# Reshaping a minibinder for bacterial NADH-quinone oxidoreductase subunit C

Target, NADH-quinone oxidoreductase subunit C: MGLEEIKQRFKKEFGDDKNILLWSERGYDYASVARDKIFNAVKILKDNFAFDMLMDLFCVDYLNYSTPLPEGSRFEIMTHLYSTKTGARIFIKSYYPSQSPAADSLTPLYPAADWFEREVFDMYGVEFKKHPDLRRILMYEGFEGHPLRKDYDIKKRQPLAALIKKEKSVFEK

Starting binder, the first parent: MEEIKKDIFKTPNGISMSVLFKVKDVKSKEEIIKALKEALEYAKKLTGDDENYGLYMSYMLDPKQKLLLINIRIYDLKKQ

Predicted structure:
């Protein structure tokens, strides 16, 4: 199954592609999907294109970076899907504003999304609607702010794991 | 164990790396530790001697498919 079939299926499902782009670059397939359509787009990829595995979900803060983004956007969430059946992979970009960034949780589709989304919430402050237990995973409870935001005040005196330069893993046992 | 897939995504904010292994025994701590060490060695090559990066590593097992997924985040710790 290839990128052209995905384009045709997305055109059928979403009617137009003004906020949906698909392309290939350096051997990788990419999609850019509006945040209100991302859950359904990912469900189609899982159910109809055999993308059975969520490999990664992470956030990029583009504050003060010159990369062109959709107007009003600050945060990019990259969703990396893989098919264990075909070996295909696709990287899906979605964009969120500086004020009250919120995404739909992918936990109904991939249990692995649980911890990735908590990491993004903890570090960047993106909310994930319908996440079953959205709470900090790396910083302690009561920590103020989101330390990987570009405008986080590193000079504010709080105990920070990042300032201590510690390696962290929730799977260290 | 066998490495199936490794993907590196570089951004202005850092590096995200995913490494997928097929494992023989999902209960083998030795196999899991070896995979983690291999993934970490690659991450060290990406950072070189720079001490200003934070590193996060996590793993997940799929016992049914005998898959081990390792994710590594390398972040710039300077906020200037």
């Amino acid at each position: 199954m290839g990128l052209e079939e995905i384009k045709q299926r997305f055109k059928k499902e979403f009617g137009d592609d003004k906020n949906i782009l698909l392309w290939s670059e350096r051997g990788y397939d990419y999609a850019s999907v509006a945040r209100d359509k991302i859950f359904n787009a990912v469900k189609i990829l899982k159910d109809n294109f055999a993308f059975d595995m969520l490999m990664d979900l992470f956030c990029v803060d583009y504050l003060n970076y010159s990369t062109p983004l959709p107007e009003g956007s600050r945060f990019e969430i990259m969703t990396h899907l893989y098919s264990t059946k075909t070996g295909a992979r696709i990287f899906i970009k979605s964009y969120y504003p500086s004020q009250s960034p919120a995404a739909d949780s992918l936990t109904p589709l991939y249990p692995a999304a649980d911890w990735f989304e908590r990491e993004v919430f903890d570090m960047y402050g993106v909310e994930f609607k319908k996440h079953p237990d959205l709470r900090r995973i790396l910083m302690y409870e009561g920590f103020e702010g989101h330390p990987l935001r570009k405008d986080y005040d590193i000079k504010k005196r709080q105990p920070l794991a990042a300032l201590i330069k510690k390696e962290k893993s929730v799977f260290e046992k | 164990m066998e490495e199936i897939k490794k993907d590196i995504f570089k951004t202005p904010n850092g590096i995200s790396m995913s490494v997928l292994f097929k494992v023989k025994d999902v209960k083998s701590k030795e196999e899991i530790i070896k995979a983690l060490k291999e993934a970490l060695e690659y991450a060290k090559k990406l950072t070189g001697d720079d001490e200003n990066y934070g590193l996060y590593m996590s793993y997940m097992l799929d016992p049914k498919q005998k898959l081990l997924l390792i994710n590594i985040r390398i972040y710039d710790l300077k906020k200037q």

Every structure and binding outcome below came from a structure prediction model, not from a laboratory measurement.

## L55I + M60L + R73V

Binder residues Leu55 and Met60 sat on strand 3, and Arg73 on strand 4. Leu55 had no steady target contact, while Met60 lay against the target's Ala112 and Phe116. Arg73 formed salt bridges with target Asp56 and Glu119, and its side chain hydrogen-bonded to the backbone of target Leu57.

The triple mutant was a far poorer predicted binder, so the parent stayed. The model found no convincing placement for it, so its new contacts can't be read. One likely factor is that valine has no charge with which to replace arginine's salt bridges.

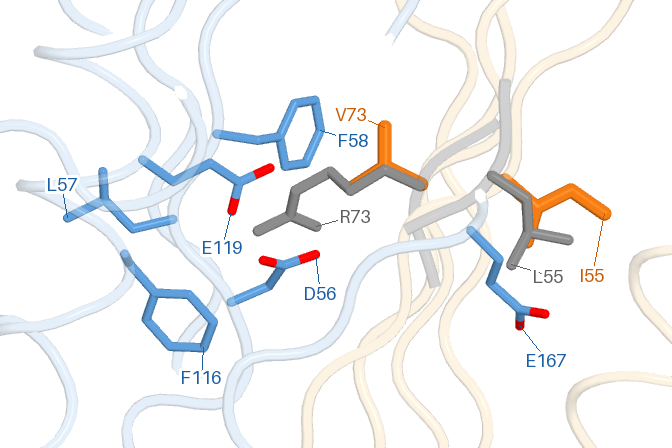
Close-up of R73V and L55I laid onto the parent's pose, with old side chains gray, new ones orange, and target residues, including Asp56, Phe116 and Glu119, blue. In every panel, a dashed line is a polar contact in that particular model; the description keeps to bonds found in a majority of the models.

## K5L

Lys5, on the binder's strand 1, rested on target Tyr82 but sat close to target Arg89, another positive charge.

This single swap was predicted to stabilize the complex, and the mutant became the new parent. Leu5 kept Tyr82 and added contacts with target Met55 and Arg89. The gain probably reflects the end of a like-charge clash, along with a greasier fit.

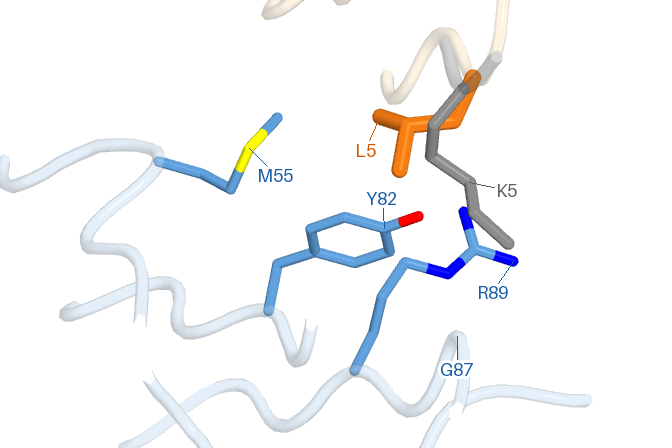
Close-up of K5L beside target Met55, Tyr82 and Arg89.

## L61I + Q65N + R73M

Leu61, on strand 3, had no steady target contact. Gln65, in a loop, hydrogen-bonded to target Thr84, and Arg73 still held its salt bridges to Asp56 and Glu119.

The mutant was a poorer predicted binder, and the parent was kept. Asn65 only grazed Thr84, Ile61 reached nothing steadily, and Met73 lay on target Phe58. Methionine is uncharged, so the lost salt bridges plausibly mattered, though the three swaps can't be separated.

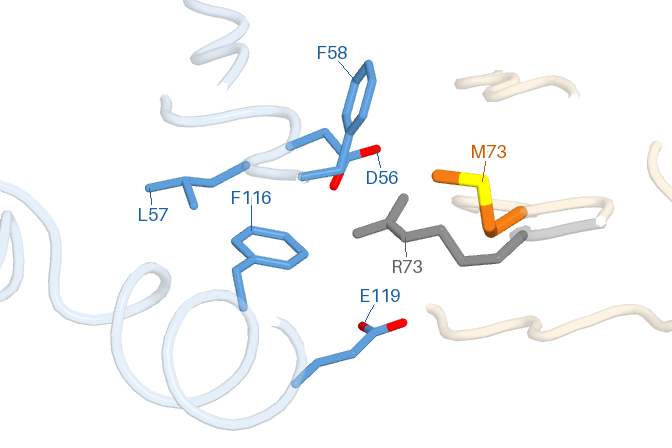
Close-up of R73M near target Asp56, Phe58 and Glu119.

## L61F + N71D + Q80M

Leu61 and Gln80, the latter at the binder's tail end, had no steady target contacts. Asn71, on strand 4, used its side chain to hydrogen-bond to the backbone of target Met55 and also touched target Phe116.

Together these swaps were predicted to destabilize the complex strongly, so the parent was unchanged. Met80 gained target Leu148, but Phe61 found no steady partner. Asp71 kept Phe116, lost the hydrogen bond and sat near target Asp56, where repulsion between two negative charges may have hurt.

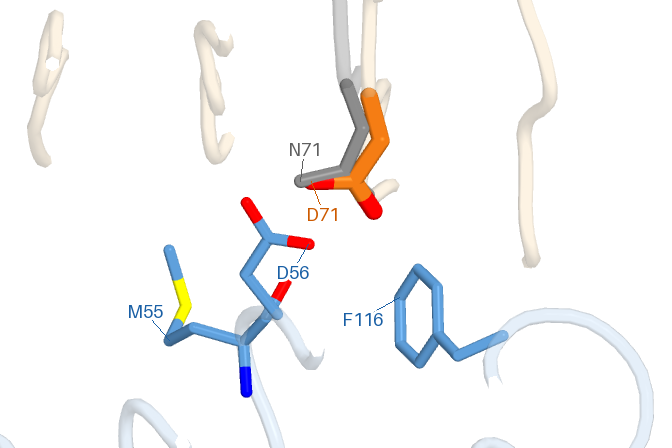
Close-up of N71D near target Met55, Asp56 and Phe116.

## S18N + Y59W + R73K

Ser18, on strand 2, hydrogen-bonded to target Asp56. Tyr59, on strand 3, touched nothing steadily, and Arg73 kept its role beside Asp56 and Glu119.

This mutant was a poorer predicted binder than the parent, which stood. Asn18 hydrogen-bonded to both Asp56 and target His80, and Trp59 brushed target Trp115. Lys73 preserved both salt bridges but not the hydrogen bond to Leu57's backbone, so positive charge alone may not be enough at this position.

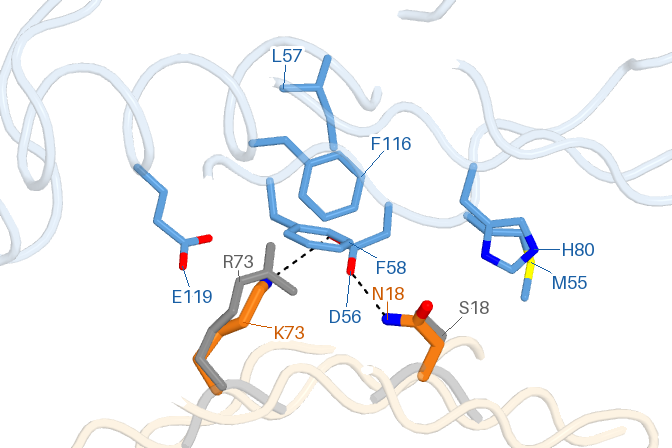
Close-up of R73K and S18N near target Asp56, His80 and Glu119.

## L67F + R73D

Leu67, on strand 4, made only light contact with target Met53 and Thr84. Arg73 was again the residue paired with Asp56 and Glu119.

The double mutant was predicted to destabilize the complex, and the parent remained. Phe67 settled against Thr84. Asp73 placed a negative charge beside two others, and the likely repulsion offers a simple reason for the loss.

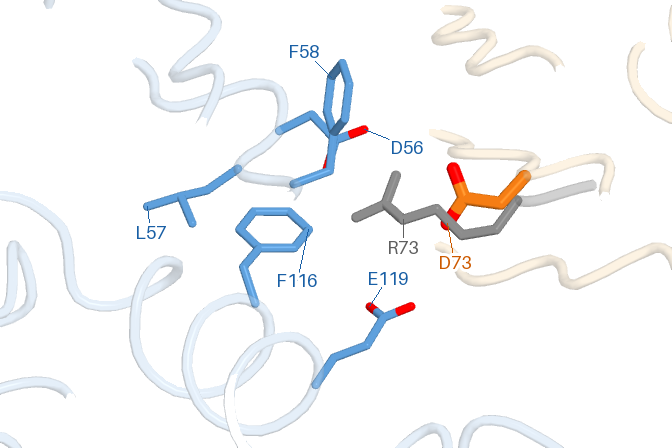
Close-up of R73D near target Asp56, Phe58 and Glu119.

## L5A + F9I + K29E

Leu5 touched target Met55, Tyr82 and Arg89. Phe9, also on strand 1, lay against target Phe58, Met78 and Phe91. Lys29, on the helix, had no steady target contact.

The mutant was a better predicted binder and became the parent. Ala5 kept only Tyr82, Ile9 touched Tyr28, Phe58 and Phe91 on the target, and Glu29 stayed clear of it. Smaller side chains may have suited this stretch of strand, but the three swaps were never tested apart.

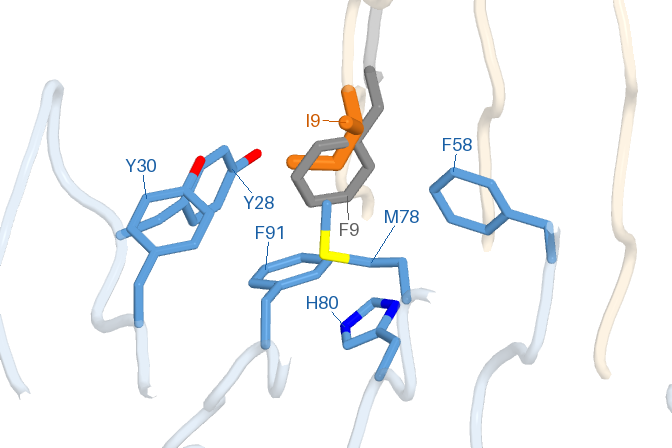
Close-up of F9I near target Tyr28, Phe58 and Phe91.

## S16T + S18E + L69M

Ser16, on strand 2, rested on target Phe58, and Ser18 now only skimmed Met55, Asp56 and His80. Leu69, on strand 4, packed against target Met53 and Met55.

This was a far poorer predicted binder, and the parent was retained. Thr16 kept Phe58, and Met69 kept both methionines while adding Phe116. Glu18 hydrogen-bonded to His80 but sat next to Asp56, so charge repulsion is a plausible contributor.

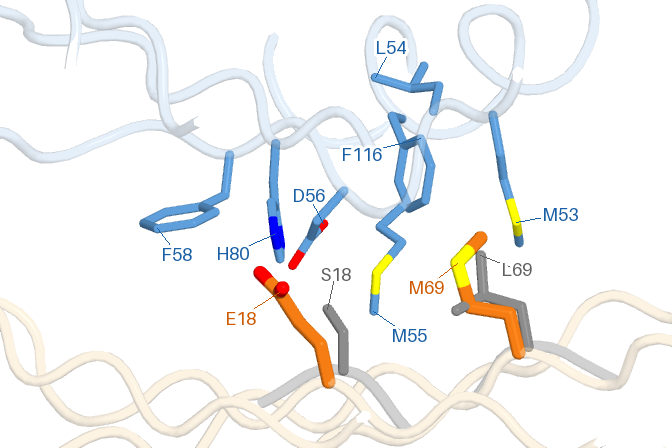
Close-up of L69M and S18E near target Met53, Asp56 and His80.

## A5L + I9F + M60L

Ala5 touched target Tyr82, and Ile9 touched Tyr28, Phe58 and Phe91. Met60 covered target Ala112, Trp115 and Phe116.

The mutant was predicted to bind less well, leaving the parent in place. Leu5 regained Met55, and Phe9 lost Tyr28. Leu60 only grazed Ala112, perhaps because leucine is shorter than methionine, though the other two swaps may share the blame.

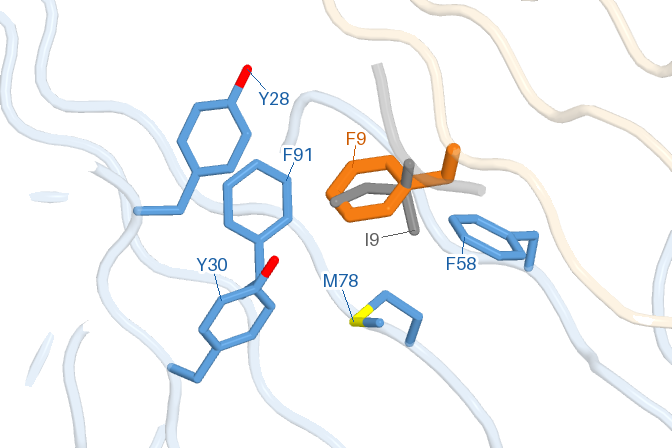
Close-up of I9F near target Tyr28, Phe58 and Phe91.

## L20W + M60I + K79F

Leu20, on strand 2, nestled against target Met53, Met55 and Tyr82. Met60 covered Ala112, Trp115 and Phe116, while the side chain of Lys79, in the tail loop, had no steady contact.

The complex was predicted to be much less stable, so the parent stayed. Trp20 lost Tyr82, Ile60 traded Phe116 for target Phe171, and Phe79 gained target Lys150. Binder Asp7 also lost its hydrogen bond to Tyr28. Tryptophan's bulk may have been hard to accommodate.

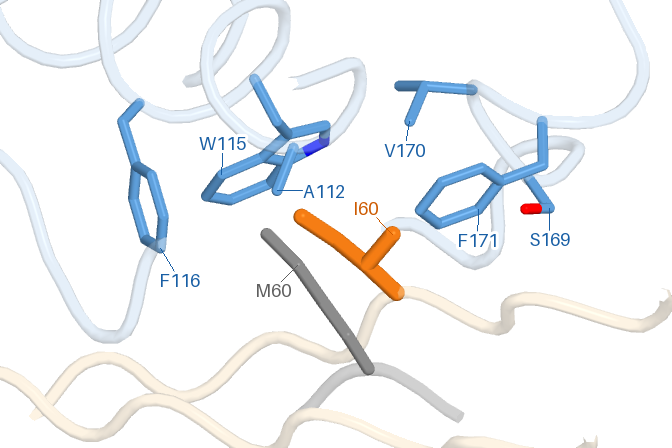
Close-up of M60I near target Ala112, Trp115 and Phe171.

## L55Y + Y56M

Leu55 had no steady target contact. Its strand 3 neighbor Tyr56 touched target Glu119 and Leu138.

The double mutant was a better predicted binder and became the parent. Tyr55 still made no steady contact, and Met56 kept only Leu138. The contacts don't explain the gain.

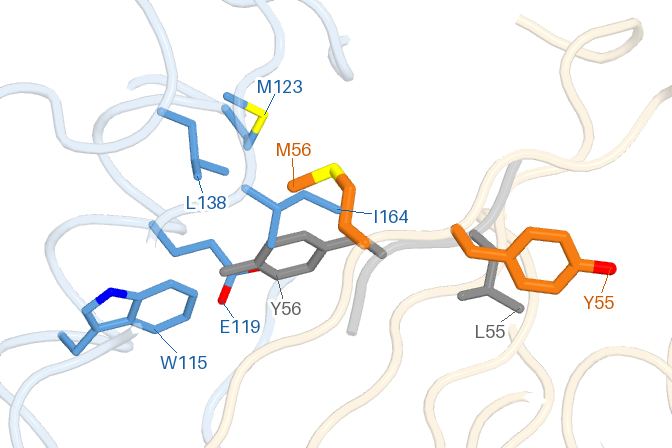
Close-up of Y56M and L55Y near target Glu119 and Leu138.

## I8Y + L20I + N71I

Ile8, on strand 1, hydrogen-bonded to target Tyr28 through its backbone. Leu20 packed on Met53, Met55 and Tyr82, and the Asn71 side chain held the backbone of Met55.

The mutant was a far poorer predicted binder, and the parent was kept. The binder's pose shifted. Tyr8 barely met Tyr28, whereas Ile20 kept all three of its partners. Isoleucine's side chain can't hydrogen-bond, so the broken link at position 71 is a likely part of the loss.

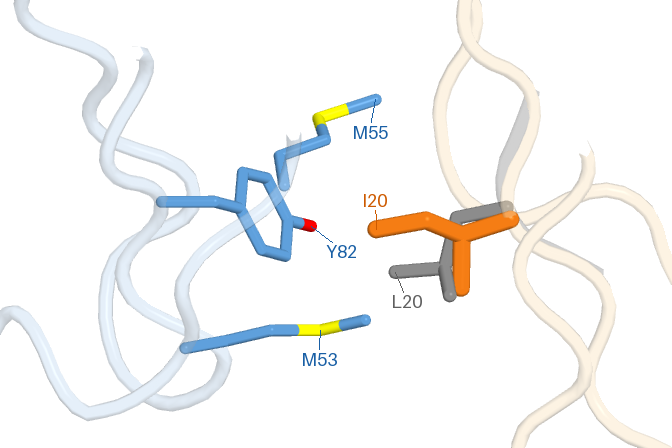
Close-up of L20I near target Met53, Met55 and Tyr82.

## N13D + I33K + G54E

Asn13, in the loop after strand 1, used its side chain to hydrogen-bond to target Tyr124 and to the backbone of target Cys59, and it touched Val60. Ile33, on the helix, and Gly54, on strand 3, had no steady target contacts.

This mutant was predicted to stabilize the complex and became the parent. Asp13 only skimmed Val60, Tyr65 and Tyr124, and Lys33 and Glu54 remained off the target. Nothing in these contacts accounts for the improvement.

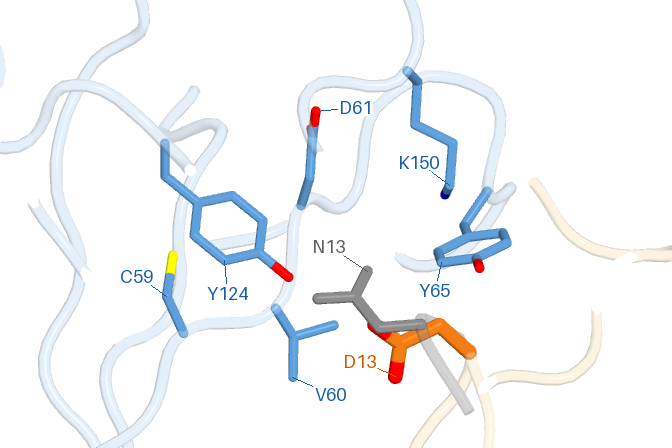
Close-up of N13D near target Cys59, Val60 and Tyr124.

## D7I + P12M + L69M

Asp7, on strand 1, hydrogen-bonded to target Tyr28 and His80 and formed a salt bridge with Arg89. Pro12 sat against Val60, Tyr62 and Tyr65, and Leu69 against Met53 and Met55.

A large predicted destabilization followed, and the parent stood. Met12 and Met69 kept their old partners, with Met69 adding Phe116, but the pose shifted. Ile7 touched Tyr28, His80 and Phe91. It can't form a salt bridge with Arg89, which probably cost the complex.

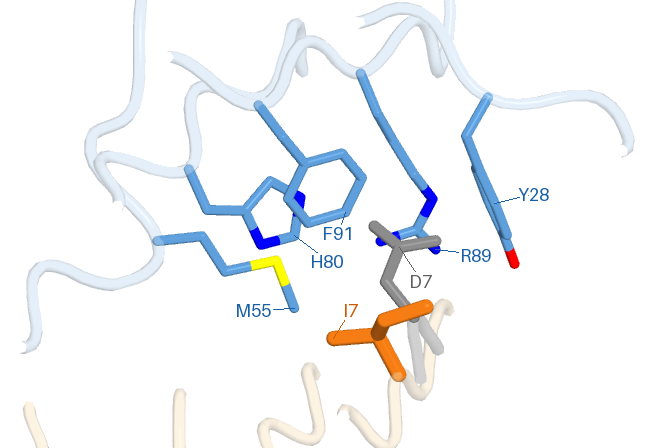
Close-up of D7I near target Tyr28, His80 and Arg89.

## S18G + L20Y

Ser18 lightly touched Met55, Asp56 and His80, while Leu20 lay on Met53, Met55 and Tyr82.

The double mutant was a far poorer predicted binder, so the parent was unchanged. The pose moved, Gly18 touched nothing steadily, and Tyr20 lost Met53. Tyrosine's larger, more polar side chain may have suited this greasy spot less well.

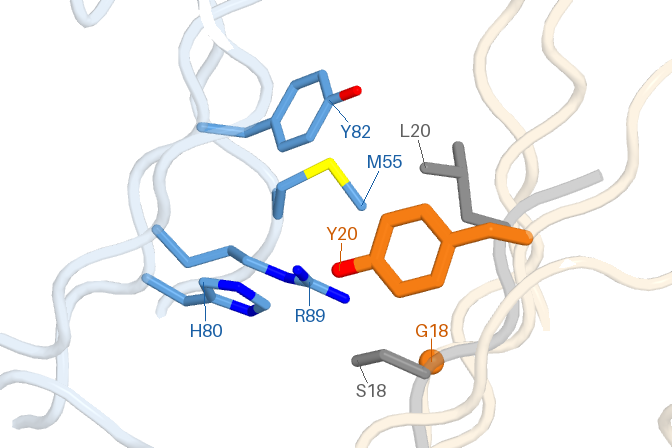
Close-up of L20Y and S18G near target Met55, His80 and Tyr82, with the old binder laid onto the new pose.

## A5V + I8E + K79R

Ala5 touched Tyr82. Ile8 and Lys79 each used their backbone to hydrogen-bond to the target, at Tyr28 and Tyr65 respectively.

The mutant was predicted to bind far less well, and the parent was retained. The pose shifted, and none of the three new residues kept a steady target contact. Placing a charged glutamate among strand 1's mostly nonpolar contacts may have contributed.

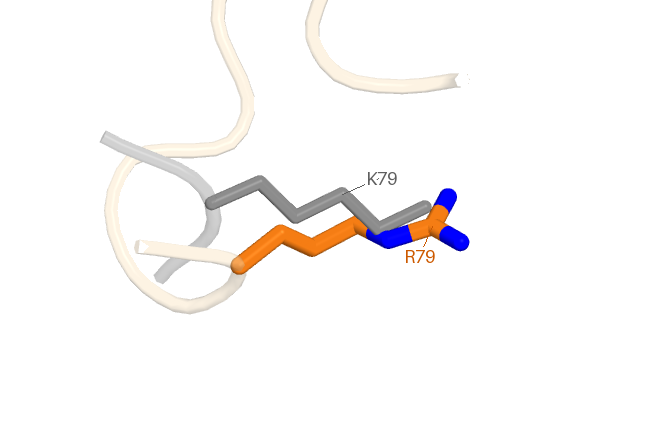
Close-up of K79R, with the old binder laid onto the new pose and no target residue near enough to be drawn.

## The best design

The overall best was the N13D + I33K + G54E mutant, a far better predicted binder than the start. It differed from the starting design by K5A, F9I, K29E, Y56M, L55Y, N13D, I33K and G54E.

Best design: MEEIAKDIIKTPDGISMSVLFKVKDVKSEEEIKKALKEALEYAKKLTGDDENYEYMMSYMLDPKQKLLLINIRIYDLKKQ

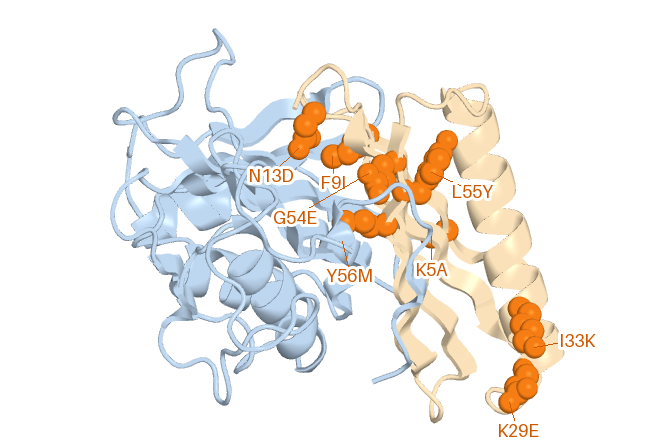
The whole complex, with the target pale blue, the binder pale orange, and side chains that differ from the start shown as orange spheres.

## What this target wants from a binder

The predictions favor a mostly nonpolar surface with a few well-placed polar anchors. On strand 1, position 5 favored an uncharged side chain over lysine near target Arg89, the one lesson here isolated by a single swap. Alanine there and isoleucine at 9 came with a further gain, but only in company. Position 7 appears to need an acid for Arg89.

Leu20 and Leu69 cover target Met53 and Met55, and Met60 covers Ala112, Trp115 and Phe116. Every replacement tried at these positions came in a poorer mutant, even when contacts survived, so keeping them is the safer choice. Asn71 favors a neutral side chain that can hydrogen-bond to Met55's backbone.

Arg73 also resisted every swap tried, always alongside others. Its salt bridges can't be the whole story: lysine kept them without success, and in the best design Arg73's listed contact is with Phe58.

Avoid adding acids beside target Asp56 and Glu119, or a positive charge beside Arg89. Extra contacts are a weak guide, since several poorer mutants gained some. The benefits seen with changes at 13, 55 and 56, and at sites off the interface, remain unexplained.